The target is a PqqD family protein from an unclassified Sphingobacterium.

Target sequence: MKIRSELTLRKIGDDYLIVEPDQGMVDFSRVFSLNHTAAYLFTQLQGKEFEMESAQMLLKERYGITEDVADRDSKTIIGLFRKENLLYP

Starting binder: MSREEKRKEKFKRLFKLFLFLKKIYERMKKKSGKKNESADKFVEKMDEEANDLMVIFLEKFEEGEEEAMEIIKKQFQQLLERFFDFLEENN

Predicted starting complex, target first:
Amino acid sequence: MKIRSELTLRKIGDDYLIVEPDQGMVDFSRVFSLNHTAAYLFTQLQGKEFEMESAQMLLKERYGITEDVADRDSKTIIGLFRKENLLYP
Amino acid sequence: MSREEKRKEKFKRLFKLFLFLKKIYERMKKKSGKKNESADKFVEKMDEEANDLMVIFLEKFEEGEEEAMEIIKKQFQQLLERFFDFLEENN
Repeated sequence: MKIRSELTLRKIGDDYLIVEPDQGMVDFSRVFSLNHTAAYLFTQLQGKEFEMESAQMLLKERYGITEDVADRDSKTIIGLFRKENLLYP
Repeated sequence: MSREEKRKEKFKRLFKLFLFLKKIYERMKKKSGKKNESADKFVEKMDEEANDLMVIFLEKFEEGEEEAMEIIKKQFQQLLERFFDFLEENN
């Protein structure tokens, strides 16, 4: 799996927004909001080929959560990335 | 949905994002507890520009001026870019 390299994450206050480029500008009509945990995974995984285990390990290390919680949360977040077309096909 | 209606709907999404950025600014103000008159004036100017572009867009929509609508859409996106940059600087 790989996150689309052209997407940018913008942090504004406590909000995280994924923006997509359009002809040298940002296409703000296609903005998607991420929570803090999803934004963390996005920043760590973008630019890399990764497997689900990589996302799970990142959550465990960052938040000190159990393996079951990390597995569930990573699957939810990566599923969200797929649903919103943030990953390459 | 017609091509014109899709174009209008896309602009509505841009304007909704603008309103969302204003809400973010208000949350940032509450959290900081500080008054910043120059920042308030910047956001007020952004609001005036956004509403002006909305009015012009709707006029061109009623006139069927597709090229003009595209130009206004790009101007609105540039306004959003400036607002994003402003909010990130004042984070």

Every structure and binding outcome described here came from computation rather than experiment.

## Round 1: L17T

After L17T, the binder was predicted to bind far more tightly. Its Leu17, in helix 1, had rested against target Phe28 and Val31. Threonine kept those contacts and added a hydrogen bond to the Phe28 backbone, so the gain plausibly came from pairing a small nonpolar surface with a hydroxyl. Contacts also shifted elsewhere, with binder Phe20 reaching target Ser33 and binder Asp85 losing its salt bridge to target Arg10. This design became the parent, the basis for further substitutions.

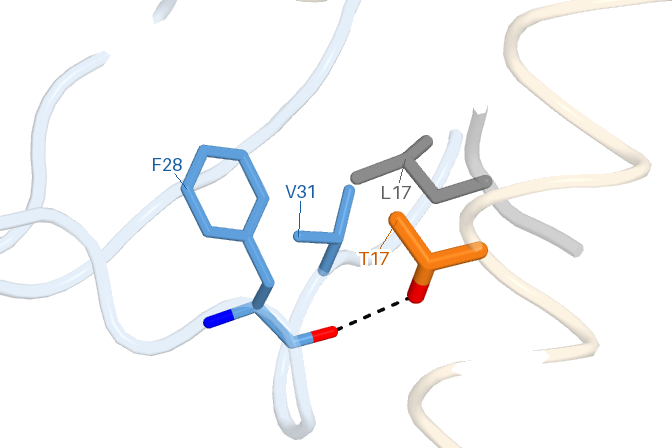
L17T beside target Phe28 and Val31, with the old side chain gray, the new one orange and target residues blue. These views use one predicted model apiece and draw its polar contacts as dashes; a bond that most other predictions lack is treated as absent in the text.

## Round 2: L21P, E81V, N91H

Here's what L21P, E81V and N91H did together: they sharply lowered predicted affinity. No reliable complex emerged. In the parent, Glu81 touched target Phe28, and the terminal Asn91 hydrogen-bonded to the backbone of target Lys11 and Gly13. Leu21 had no lasting contact, but proline there could have disrupted helix 1.

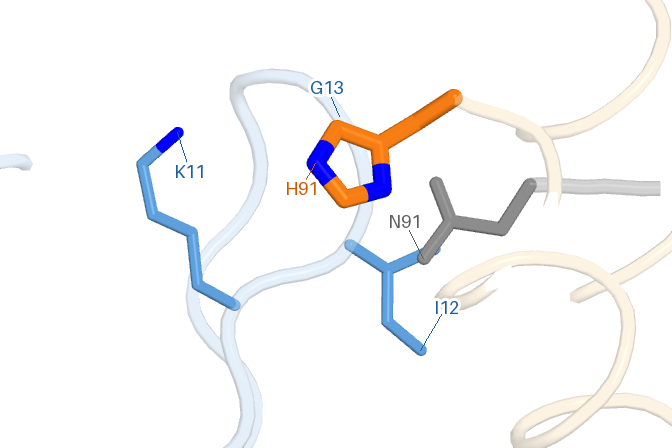
N91H with target Lys11, Ile12 and Gly13.

## Round 3: K10L, M28N, L80V

The combination of K10L, M28N and L80V was likely a major setback. Binder Leu10 only grazed target Ser29, and binder Asn28 largely gave up methionine's contact with target Ile12. Val80 still met target Phe28, but binder Asn91 lost its backbone hydrogen bonds. Looser packing may have contributed, though no substitution could be singled out.

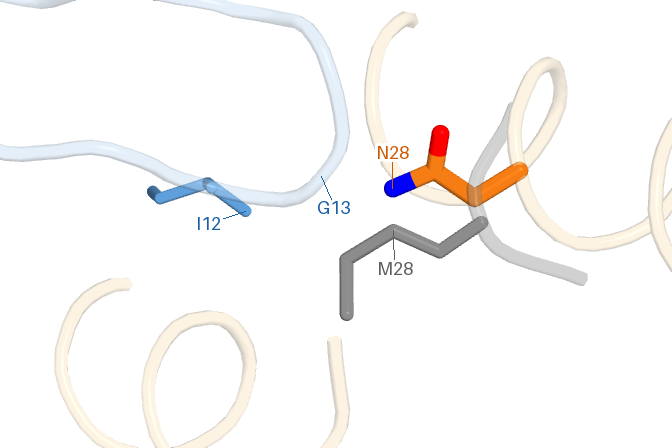
M28N with target Ile12 and Gly13.

## Round 4: L21M

After L21M, the binder was expected to bind as before. The flexible methionine reached target Phe28, which leucine had not, but the extra contact brought no evident benefit. The parent was kept.

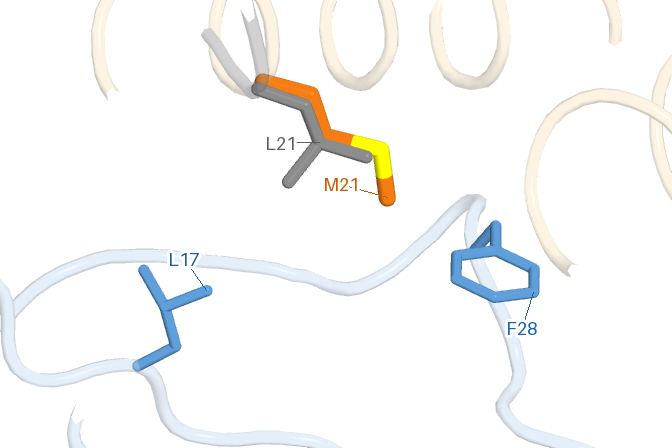
L21M with target Leu17 and Phe28.

## Round 5: K31R

K31R left predicted affinity about unchanged. Arginine, in helix 1, preserved lysine's salt bridge to target Asp14 and also lay against that residue. Either positive side chain apparently suited this acidic loop position.

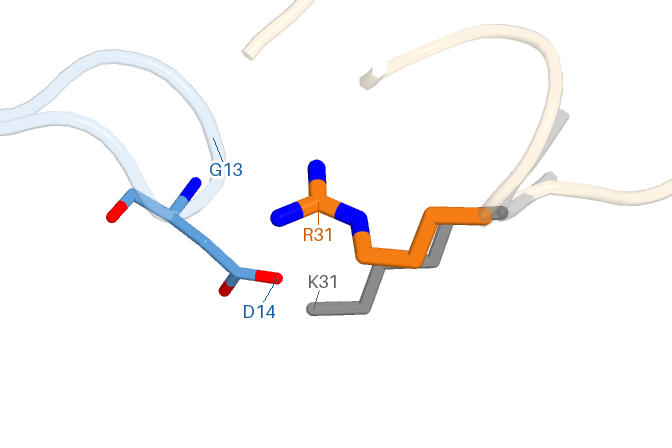
K31R with target Gly13 and Asp14.

## Round 6: R13S, L21V, E81L

R13S, L21V and E81L together were likely a large step backward. Binder Ser13 still touched target Ser29 but lacked arginine's hydrogen bond to its backbone. Val21 stayed clear of the target, and Leu81 kept the contact with target Phe28. Binder Lys10 even gained a salt bridge to target Asp27, so the contacts did not readily explain so large a drop.

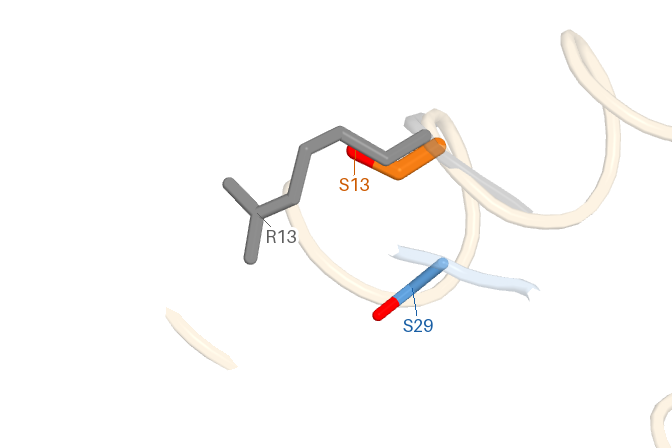
R13S with target Ser29.

## Round 7: F15Y, E48K, N91Q

After F15Y, E48K and N91Q, the modelled binding stayed about the same. Binder positions 15 and 48 lay away from the interface before and after. Gln91, with the same amide group as asparagine, kept the hydrogen bonds to the backbone of target Lys11 and Gly13 and the contact with Ile12.

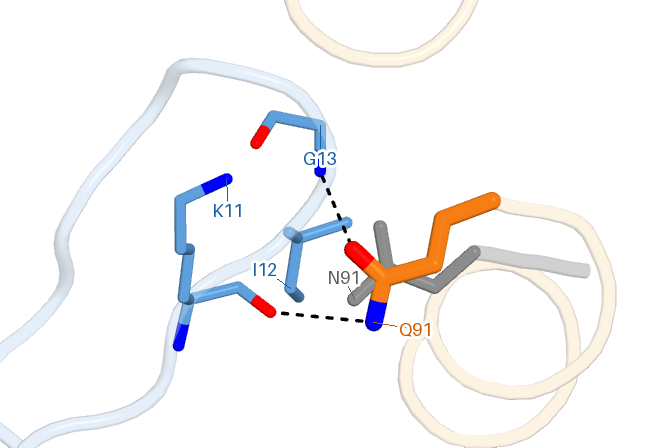
N91Q with target Lys11, Ile12 and Gly13.

## Round 8: R27A, K31A, N91I

Here's what R27A, K31A and N91I did: they cut predicted affinity steeply. The alanines removed the salt bridges to target Asp15 and Asp14. Binder Ile91 touched target Ile12 and Gly13, but its side chain could not hydrogen-bond. These polar links probably mattered as a group, though their individual shares were unknown.

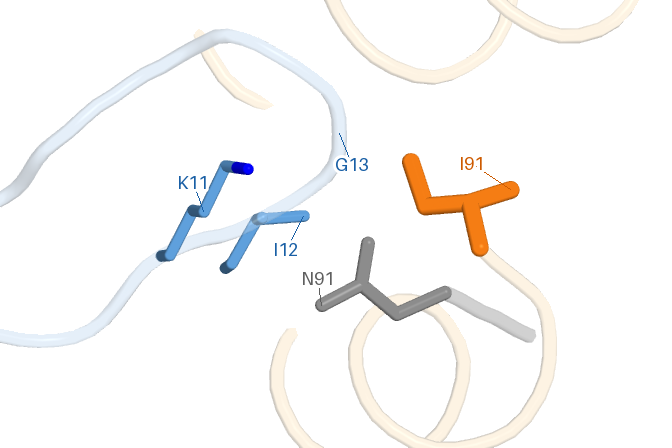
N91I with target Lys11, Ile12 and Gly13.

## Round 9: F84I

F84I was likely a serious setback. Phe84, in helix 3, had spanned target Arg10, Ile12 and Phe28. The smaller isoleucine lost Arg10, and binder Asn91 lost its hydrogen bond to target Lys11. New salt bridges from binder Glu81 and Asp85 to Arg10 did not compensate. The broad aromatic ring seemed important for filling this site.

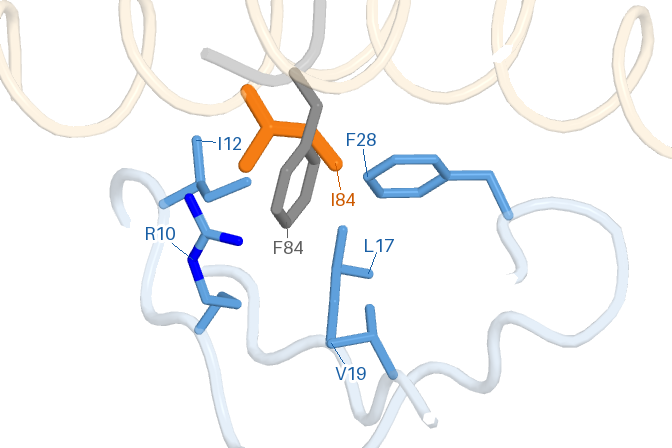
F84I with target Arg10, Ile12, Leu17, Val19 and Phe28.

## Round 10: L21Y, I24M, Q77N

After L21Y, I24M and Q77N, the binder was predicted to bind far more loosely. Tyr21 reached target Phe28, Met24 kept isoleucine's partners, and Asn77 hydrogen-bonded to the backbone of target Val26 and Phe28. However, binder Leu87 lost target Ile12, and binder Asn91 lost its backbone hydrogen bonds. Local gains may have come at the cost of the fit at the end of helix 3.

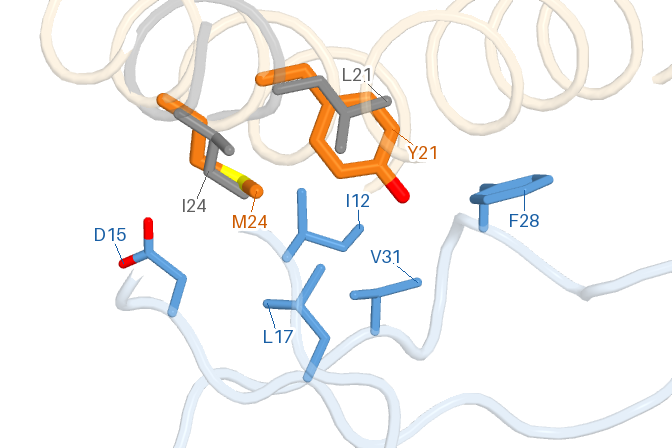
I24M and L21Y with target Ile12, Asp15, Leu17, Phe28 and Val31.

## Round 11: K31R, L80F, N91K

K31R, L80F and N91K greatly reduced predicted affinity, and the binder could not be placed with confidence. K31R alone had been tolerated, which pointed toward the other substitutions. Binder Phe80 may have crowded target Phe28, or Lys91 may have been a poor replacement for the amide.

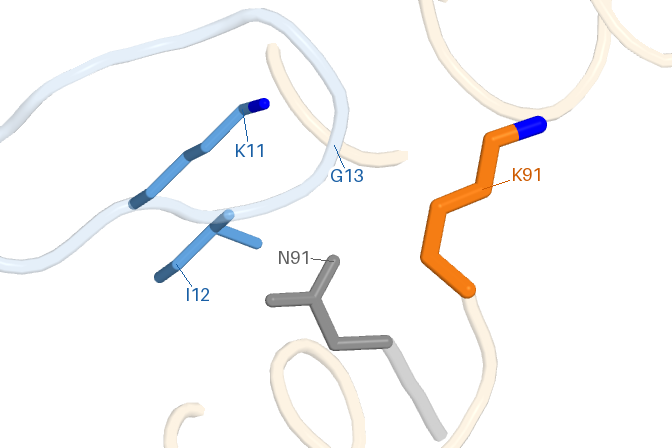
N91K with target Lys11, Ile12 and Gly13.

## Round 12: I24R

I24R was likely a severe setback. No dependable binding arrangement was found. Ile24, in helix 1, had nestled against target Ile12, Asp15 and Leu17. Despite the nearby aspartate, this largely hydrophobic strand surface probably could not accommodate a long, charged side chain.

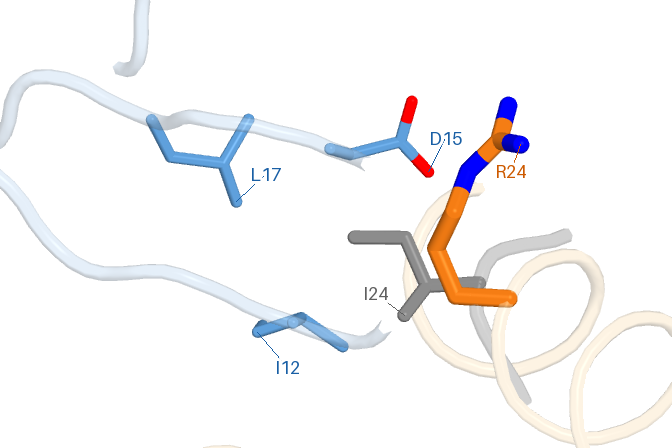
I24R with target Ile12, Asp15 and Leu17.

## Round 13: L21P

After L21P alone, predicted binding was much weaker, again without a trustworthy complex. Proline lacks the backbone NH that a helix needs and probably distorted helix 1 amid its contact residues. This substitution could by itself have accounted for round 2.

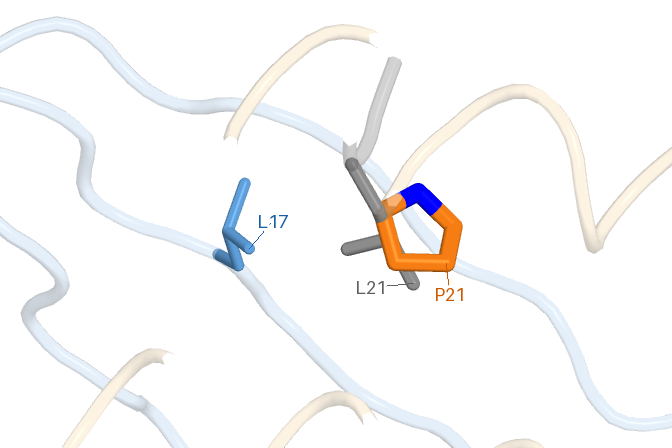
L21P with target Leu17.

## Round 14: R13M

Here's what R13M did: it kept predicted affinity about level. Methionine stayed against target Ser29 without arginine's hydrogen bond. That bond therefore looked dispensable, and its loss was unlikely to be the whole explanation for round 6.

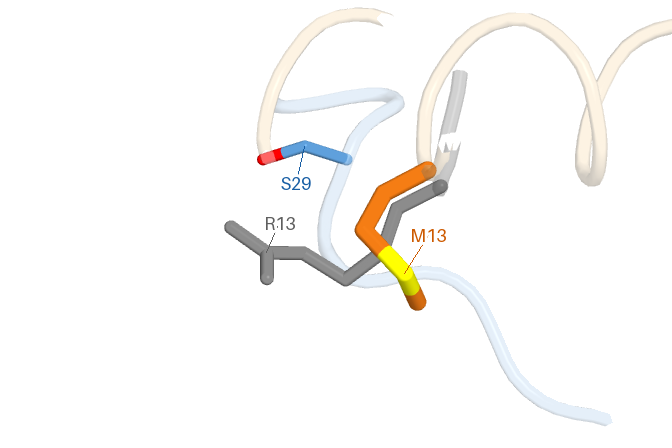
R13M with target Ser29.

## Round 15: R27K

R27K was likely a wash. Lysine retained the salt bridge from helix 1 to target Asp15. As at binder position 31, the positive charge seemed to matter more than which residue supplied it.

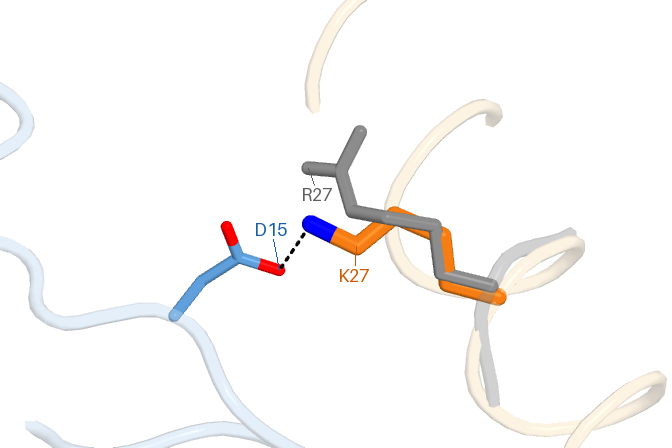
R27K with target Asp15.

## Round 16: E81G, E88L, N91Q

After E81G, E88L and N91Q, the binder was predicted to bind more tightly. In helix 3, Leu88 traded glutamate's salt bridge with target Arg10 for nonpolar contact with that residue, while still touching Ile12. Gly81 nearly lost target Phe28, perhaps making room for binder Gln77, which now lay against it and hydrogen-bonded to its backbone. Gln91 kept the hydrogen bonds to target Lys11 and Gly13 but left Ile12. No substitution could be credited alone, and all three were carried into the new parent.

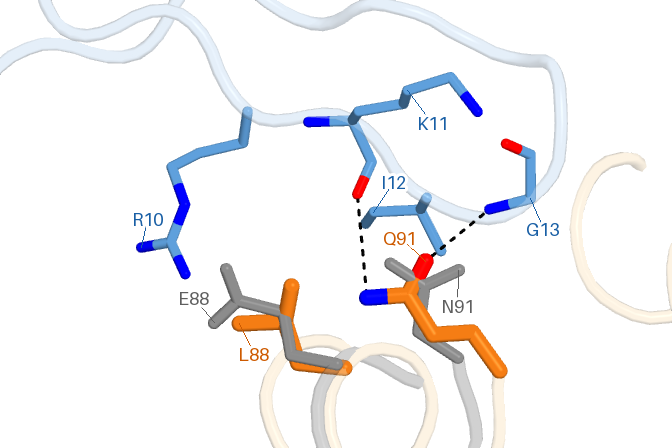
N91Q and E88L with target Arg10, Lys11, Ile12 and Gly13.

## Round 17: L14Q

L14Q made little difference to predicted affinity. Glutamine, in helix 1, kept leucine's contact with target Ser29 but lost Phe28, while binder Gln77 gained a hydrogen bond to the backbone of target Val26. The changes may have offset each other, and the parent stood.

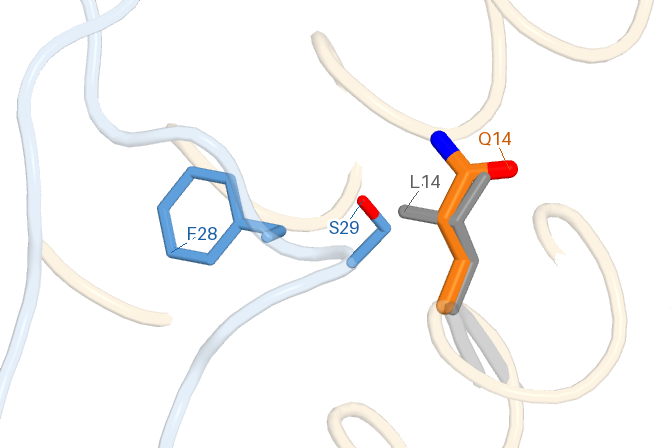
L14Q with target Phe28 and Ser29.

## Round 18: L21Y

L21Y was likely a major setback. Leucine had only brushed target Leu17, whereas tyrosine pressed against target Phe28. Binder Gln77 lost its hold on Phe28, and binder Arg13 lost its hydrogen bond to target Ser29. Since methionine had reached Phe28 harmlessly in the earlier parent, the bulky, rigid ring was the probable problem, perhaps in round 10 as well.

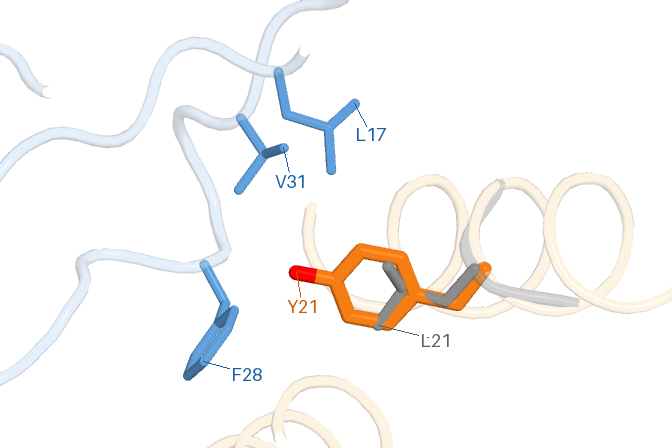
L21Y with target Leu17, Phe28 and Val31.

## Round 19: R13K, T17V, Q77N

After R13K, T17V and Q77N, the binder was expected to bind more loosely, and the substitutions were not kept. Lys13 scarcely reached target Ser29 and lost the hydrogen bond there. Val17, shaped like threonine but without its hydroxyl, lost both the hydrogen bond to target Phe28 and the contact with Val31. Asn77 kept glutamine's contacts and added a bond to the backbone of target Val26. The result fitted a role for the hydroxyl but did not isolate it.

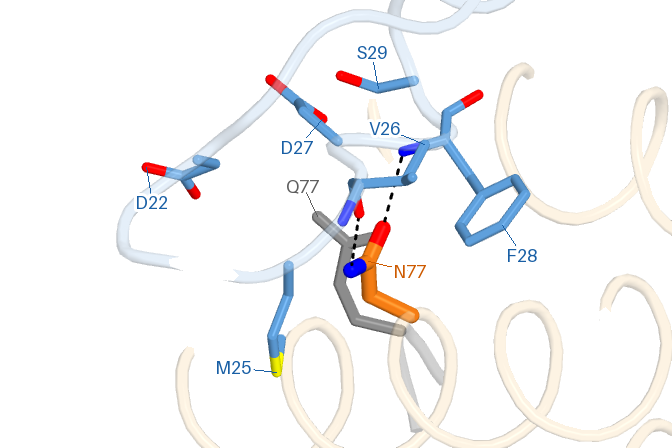
Q77N with target Asp22, Met25, Val26, Asp27, Phe28 and Ser29.

## The final design

The best design was the parent from round 16, carrying L17T, E81G, E88L and N91Q. It had a confidently modelled interface and was predicted to bind far better than the starting binder.

Final sequence: MSREEKRKEKFKRLFKTFLFLKKIYERMKKKSGKKNESADKFVEKMDEEANDLMVIFLEKFEEGEEEAMEIIKKQFQQLLGRFFDFLLENQ

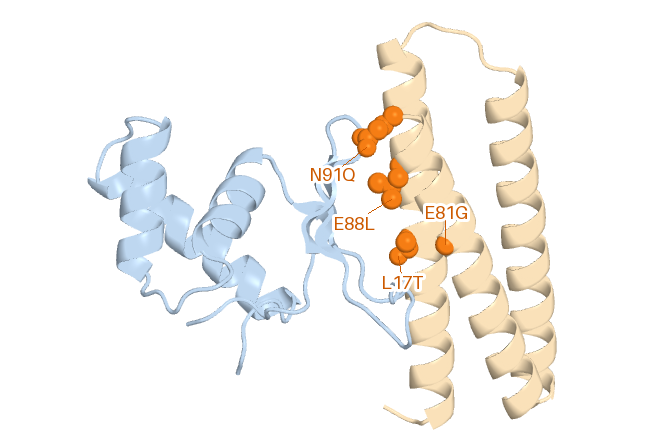
The final complex, with the target pale blue, the binder pale orange and side chains that differ from the start as orange spheres.

## What the target wants

The predictions favored a binder that gripped the target's Phe28 loop and the strand surface around Ile12 with helices 1 and 3. At the loop, threonine at binder position 17 gave the clearest gain, offering both nonpolar contact and a backbone hydrogen bond, with binder Gln77 and Leu80 also meeting Phe28. On the strands, the models favored hydrophobic Ile24 and aromatic Phe84 in the binder, supported by Phe20, Leu87 and Leu88.

Around that core, the favored designs had a positive side chain at binder positions 27 and 31, facing target Asp15 and Asp14, and an amide at 91 for the backbone of target Lys11 and Gly13. Binder positions 13 and 14 allowed some variation.

The predictions argued against proline or tyrosine at binder position 21, arginine at 24, a smaller aliphatic residue in place of Phe84, and stripping the polar links at 27, 31 and 91 together. Added contacts did not reliably improve predicted binding, especially when established ones were displaced.